Student: A tryptophan sits on one of the helices at this site. What protein does it belong to?

Tutor: A bacterial periplasmic heavy metal sensor, possibly just one domain of it. All structures and binding effects here are computed estimates, untested by experiment.

Student: Here is the target: MNRWFLIIVGYLLILGATATAQDDMIKPLDPDRREQMEALRIWKMTEFLNLNPEQSGMFFPRLKEFEDFVHANQDKQRSIMKKIYELTCDENYSVTDEDVKKYTQELADLEREIIAHKQAFVVEIGDVLTAEQQLKFIVFDNRFRNRLMRSIYQPHSHHKGYKPKERKEP

And the starting minibinder, 70 residues long: STDPVDEMTKDINAEELRRLQKFLGDLQALAKKTRDAGNDPKKAAQLQALGKTMKIVVPLLKEVEARRAQ

The first variant has P4T and L60A. Binder Pro4 rests against target Leu29, Met37, Leu148 and Ile152, and binder Leu60 against target Ala39 and Leu40. What happens?

Tutor: Computed binding goes down sharply, and the binder finds no reliable placement. Both mutations probably weaken hydrophobic packing, but their effects can't be separated.

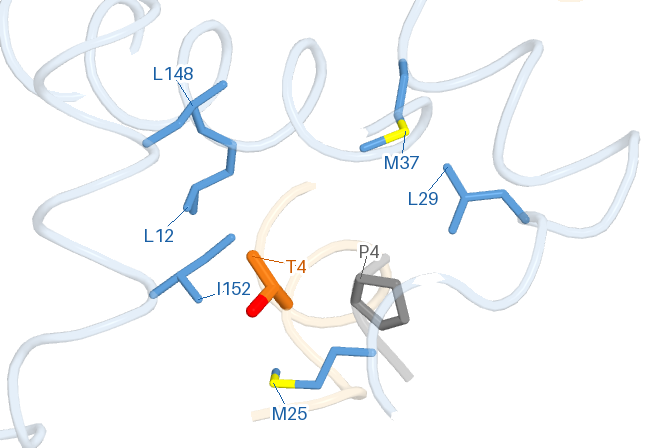
P4T near target Leu29, Met37, Leu148 and Ile152, with the old side chain gray, the new one orange and target residues blue. These views use one predicted model apiece and draw its polar contacts as dashes; only those that persist from model to model count as bonds in the text.

Student: What about E16T with I56M? Binder Glu16 grazes target Trp43 and Lys44, while binder Ile56 lies against target Glu35, Glu38 and Ala39.

Tutor: The pair is computed to be unfavorable. Thr16 meets target Trp43, and Met56 moves to target Ile42, which binder Phe23 leaves. That rearrangement may cost something, as may removing a negative charge near target Lys44.

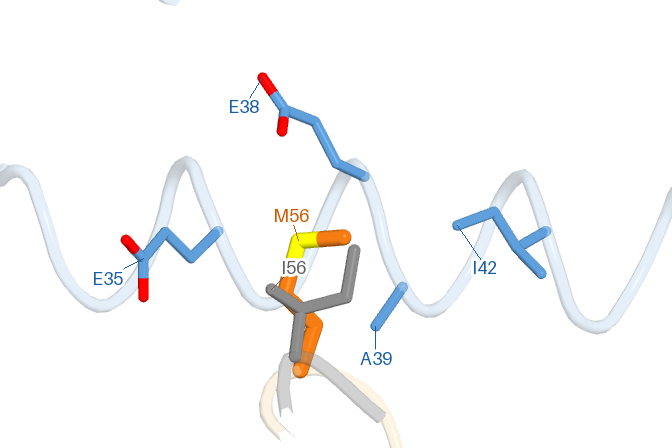
I56M with target Glu35, Glu38, Ala39 and Ile42.

Student: Suppose I56M comes with R18A and R67K instead. Binder Arg18 has no lasting target contact, and binder Arg67 sits near the like-charged target Arg33.

Tutor: Computed binding goes up, and this becomes the current lead. Met56 lies along target Glu35 and Glu38, Ala18 makes no contact, and Lys67 still faces the same positive charge. Binder Asp11 gains a hydrogen bond to target His159. No single mutation earns the credit, but methionine evidently can fit at 56.

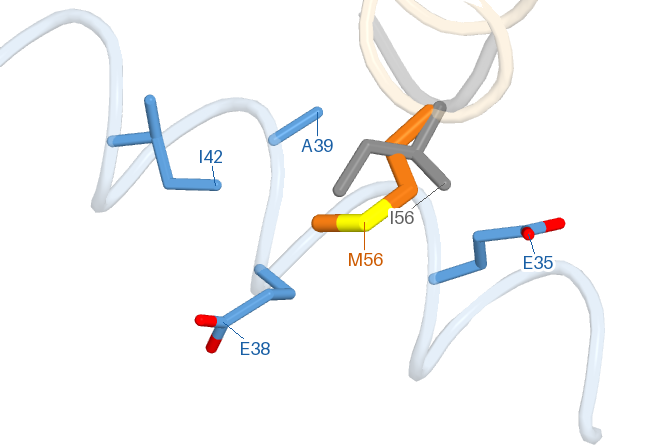
I56M beside target Glu35, Glu38, Ala39 and Ile42.

Student: Next come D3W, M8Q and K10L. Binder Asp3 forms a salt bridge with target Arg33, and binder Lys10 brushes target Pro155. Binder Met8 nestles among target Met37, Leu40, Phe144, Arg147, Leu148 and Ser151.

Tutor: They are strongly disfavored by the calculation. The binder shifts, Trp3 and Gln8 hold no stable contacts, and Leu10 only skims target Gln36 and Leu40. A polar amide probably suits that largely hydrophobic pocket poorly, though the other mutations may contribute.

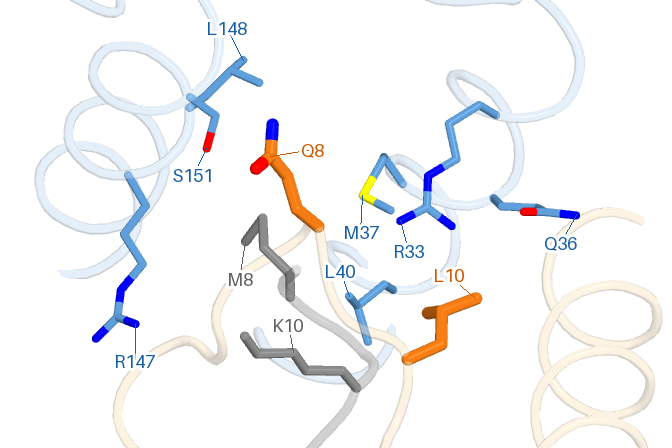
M8Q and K10L with target Gln36, Met37, Leu40, Arg147 and Leu148.

Student: And I12V, R19M and L60Y? Binder Ile12 touches target Trp43, binder Arg19 pairs with target Glu47, and binder Leu60 covers target Ala39 and Leu40.

Tutor: These are expected to reduce affinity greatly, and the model cannot place the binder with confidence. Methionine can't form the salt bridge, valine offers less surface, and tyrosine may be too bulky. Any of these could matter.

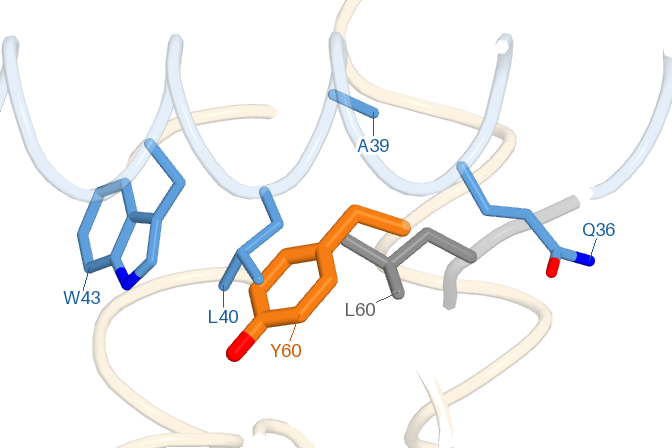
L60Y with target Gln36, Ala39, Leu40 and Trp43.

Student: How about M8N with P59I? Binder Met8 fills its pocket, while binder Pro59 hardly reaches target Gln36.

Tutor: Computed binding drops steeply. In a shifted pose, Asn8 touches target Leu40 and hydrogen-bonds to target Arg147 but leaves the rest of the pocket. Ile59 meets target Glu35, Gln36 and Ala39. These additions apparently can't replace methionine's long nonpolar side chain.

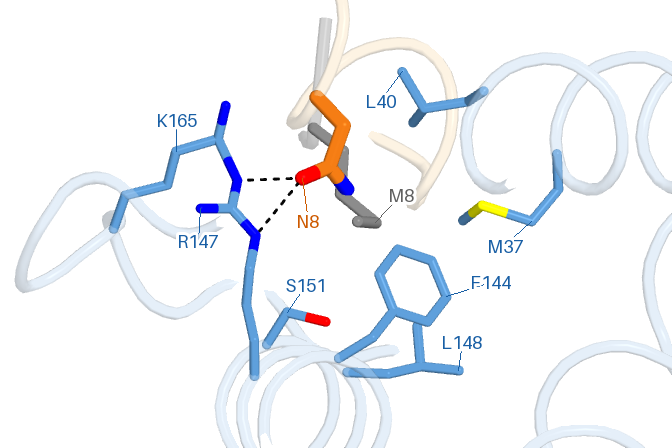
M8N with target Met37, Leu40, Phe144, Arg147 and Leu148.

Student: Then D36E and A49Q? Binder Asp36 stays clear of the target, and binder Ala49 touches target Pro61.

Tutor: This pair is favored by the calculation and joins the current lead. Glu36 still makes no contact, but Gln49 reaches target Phe60 as well as Pro61. The longer side chain plausibly covers more of that nonpolar surface, although it isn't tested alone.

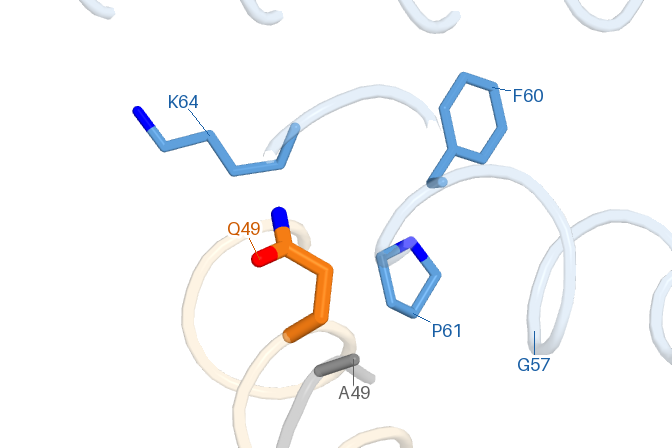
A49Q with target Gly57, Phe60, Pro61 and Lys64.

Student: What of R19K with Q49A? Binder Arg19 bridges to target Glu47, and binder Gln49 leans on target Phe60 and Pro61.

Tutor: Computed binding goes down. Lys19 only grazes target Trp43 and Glu47, and Ala49 loses target Phe60. Positive charge alone seems insufficient at 19, where arginine's reach and broad guanidinium group may matter, but either mutation could explain the decline.

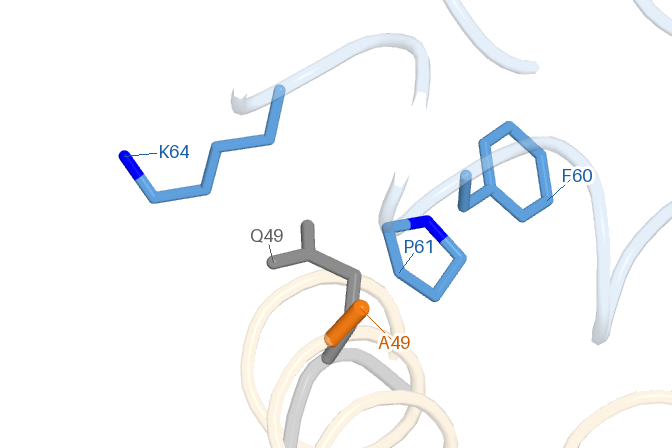
Q49A with target Phe60, Pro61 and Lys64.

Student: Consider L20W, D26M and E63N. Binder Leu20 contacts target Trp43, binder Asp26 contacts target Pro53, and binder Glu63 pairs with target Arg33.

Tutor: Computed binding is essentially unchanged, so the current lead stays. Trp20 and Met26 keep the same partners, while Asn63 loses the salt bridge. The pose shifts, with binder Phe23 gaining target Asn52 and Pro53 as the binder's first helix loses some packing. Gains and losses may cancel.

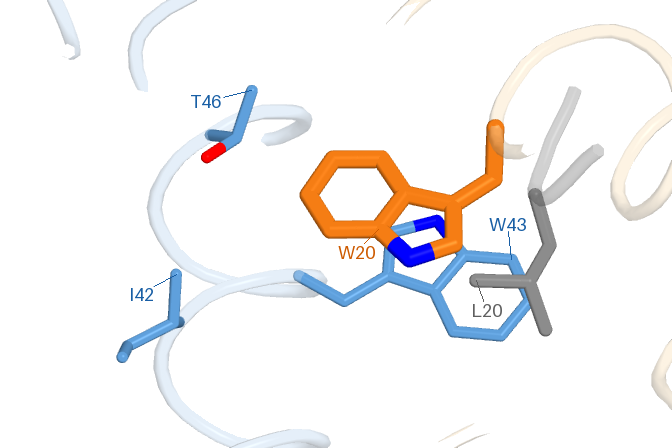
L20W with target Ile42, Trp43 and Thr46.

Student: What if L60V accompanies R19K and Q49A? Binder Leu60 sits on target Ala39 and Leu40, with the other two positions touching target Glu47, Phe60 and Pro61 as before.

Tutor: That is computed to be highly unfavorable. The salt bridge at 19 and the contact with target Phe60 disappear again, while Val60 touches target Gln36, Ala39 and Leu40. The loss exceeds that from R19K and Q49A alone, implicating valine. Its shorter, beta-branched side chain may pack less snugly and suit the helix less well.

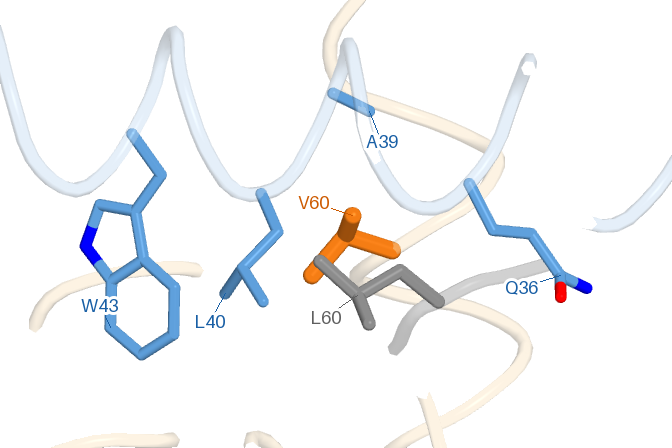
L60V with target Gln36, Ala39, Leu40 and Trp43.

Student: And D3S with L20A? Binder Asp3 pairs with target Arg33, and binder Leu20 lies against target Trp43.

Tutor: The calculation finds little difference, and neither is kept. Ser3 scarcely reaches the arginine, but Ala20 still touches the tryptophan, which gains a hydrogen bond from binder Glu16 as the pose shifts. Neither that salt bridge nor a large side chain at 20 seems essential.

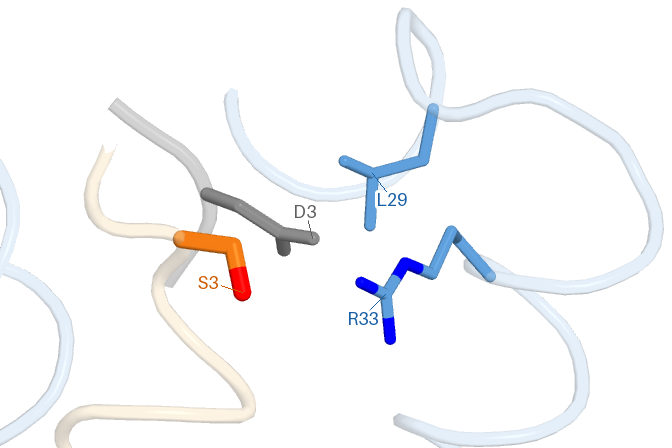
D3S with target Leu29 and Arg33.

Student: What about S1N, P4L and E16V? Binder Ser1 has a backbone hydrogen bond with target His156, binder Pro4 occupies its hydrophobic patch, and binder Glu16 skims target Trp43 and Lys44.

Tutor: Computed binding falls a long way, and no trustworthy pose emerges. Leucine is hydrophobic too, so proline's compact ring or its fit at the start of a helix may be what counts. The other mutations leave that uncertain.

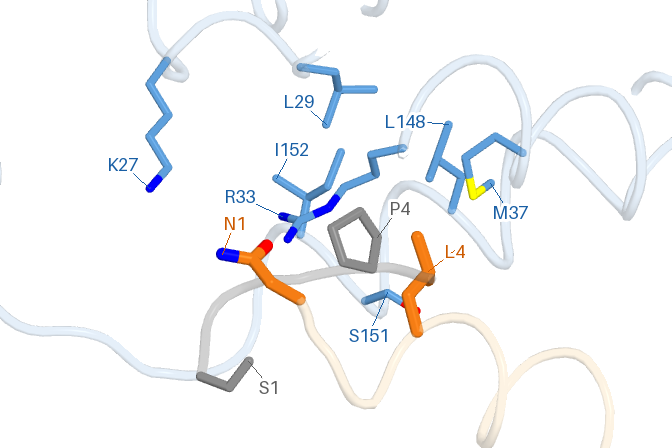
P4L and S1N with target Leu29, Arg33, Met37, Leu148 and Ile152.

Student: How do K10R, E16K and Q49D fare? Binder Lys10 now has no stable contact, binder Glu16 is beside target Trp43 and Lys44, and binder Gln49 spans target Phe60 and Pro61.

Tutor: They are expected to reduce affinity substantially. Arg10 stays unengaged, Lys16 lies on target Trp43, and Asp49 keeps only target Pro61. A short, charged side chain probably covers that surface poorly, and reversing the charge near target Lys44 may also hurt.

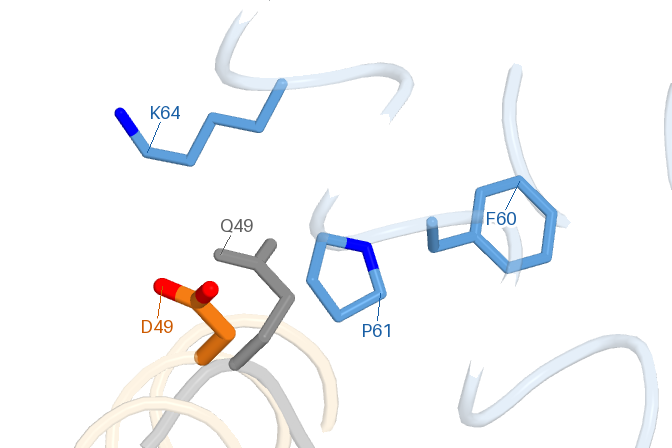
Q49D with target Phe60, Pro61 and Lys64.

Student: And I12L with R19E? Binder Ile12 rests on target Trp43, and binder Arg19 pairs with target Glu47.

Tutor: The calculation heavily disfavors them. Leu12 keeps its contact, but Glu19 puts a negative charge beside target Glu47. Turning attraction into repulsion is the likeliest cause.

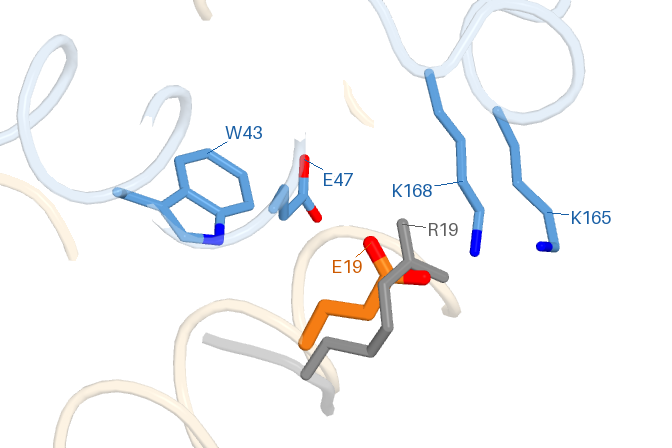
R19E with target Trp43, Glu47, Lys165 and Lys168.

Student: What about Q48E and P59A? Binder Gln48 makes no lasting contact, and binder Pro59 just brushes target Gln36.

Tutor: These are expected to enhance affinity, and both enter the current lead. Neither new side chain holds a target contact, so the effect looks indirect. Removing a proline from within the third helix may let it settle differently. The pose does shift: binder Asp11 forms a salt bridge with target Arg147, and binder Glu16 hydrogen-bonds to target Trp43.

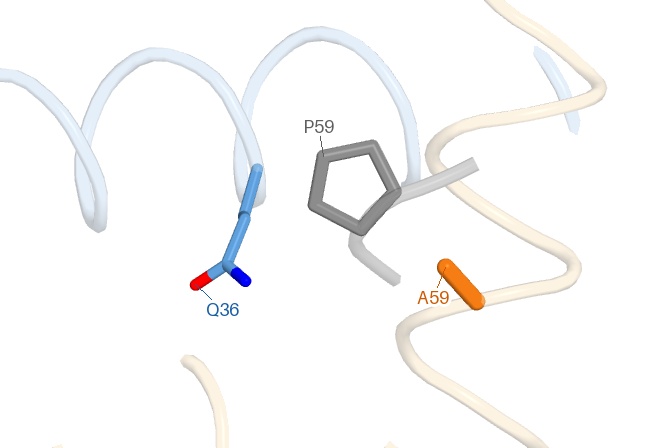
P59A with target Gln36.

Student: And Q46E with E48Q? Binder Gln46 touches target Pro61, while binder Glu48 has no target partner.

Tutor: Computed binding goes down. Glu46 still touches the proline and Gln48 stays unengaged, but the pose moves, and binder Glu7 and Asp11 lose their bonds to target Arg147. The local contacts don't explain why.

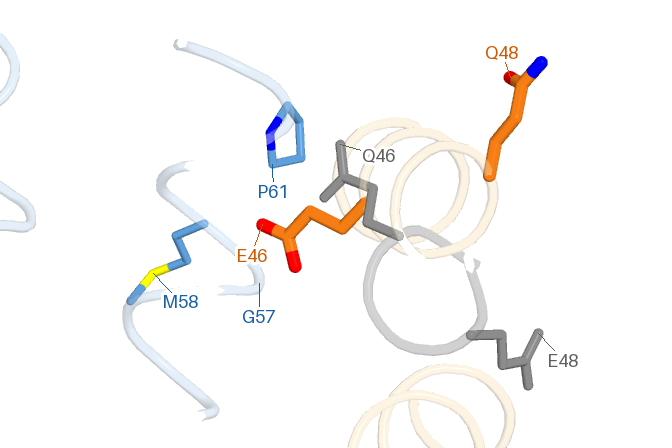
Q46E and E48Q with target Gly57, Met58 and Pro61.

Student: Which design comes out best overall?

Tutor: The one carrying R18A, D36E, Q48E, A49Q, I56M, P59A and R67K. Its computed binding is far above the starting design's, and its interface is confidently predicted.

Its sequence is: STDPVDEMTKDINAEELARLQKFLGDLQALAKKTREAGNDPKKAAQLEQLGKTMKMVVALLKEVEAKRAQ

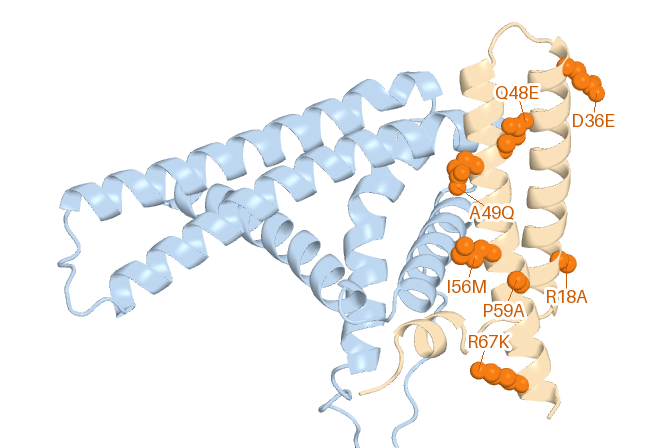
The final complex, with the target pale blue, the binder pale orange and side chains that differ from the start as orange spheres.

Student: So what does this target want from a binder?

Tutor: The predictions favor nonpolar packing bordered by matched charges, though most mutations come in groups, so individual preferences are inferences. They favor binder Pro4 against target Leu29 and Leu148, and binder Met8 in the pocket of target Met37, Phe144 and Leu148. Target Trp43 is covered by binder Leu20, Phe23, Met54 and Val57, with size apparently flexible at 20.

Among charged binder residues, they favor Arg19 opposite target Glu47, Glu16 beside target Trp43 and Lys44, and Asp11 near target Arg147. In the binder's third helix, they favor leucine at 60 and alanine over proline at 59. Glutamine at 49 is also preferred, although its contact with target Phe60 doesn't persist in the final model, where binder Leu50 covers that residue.

The predictions argue against polar amides at binder position 8, replacing Pro4 or Leu60, and swapping Arg19 for lysine or, especially, an acid.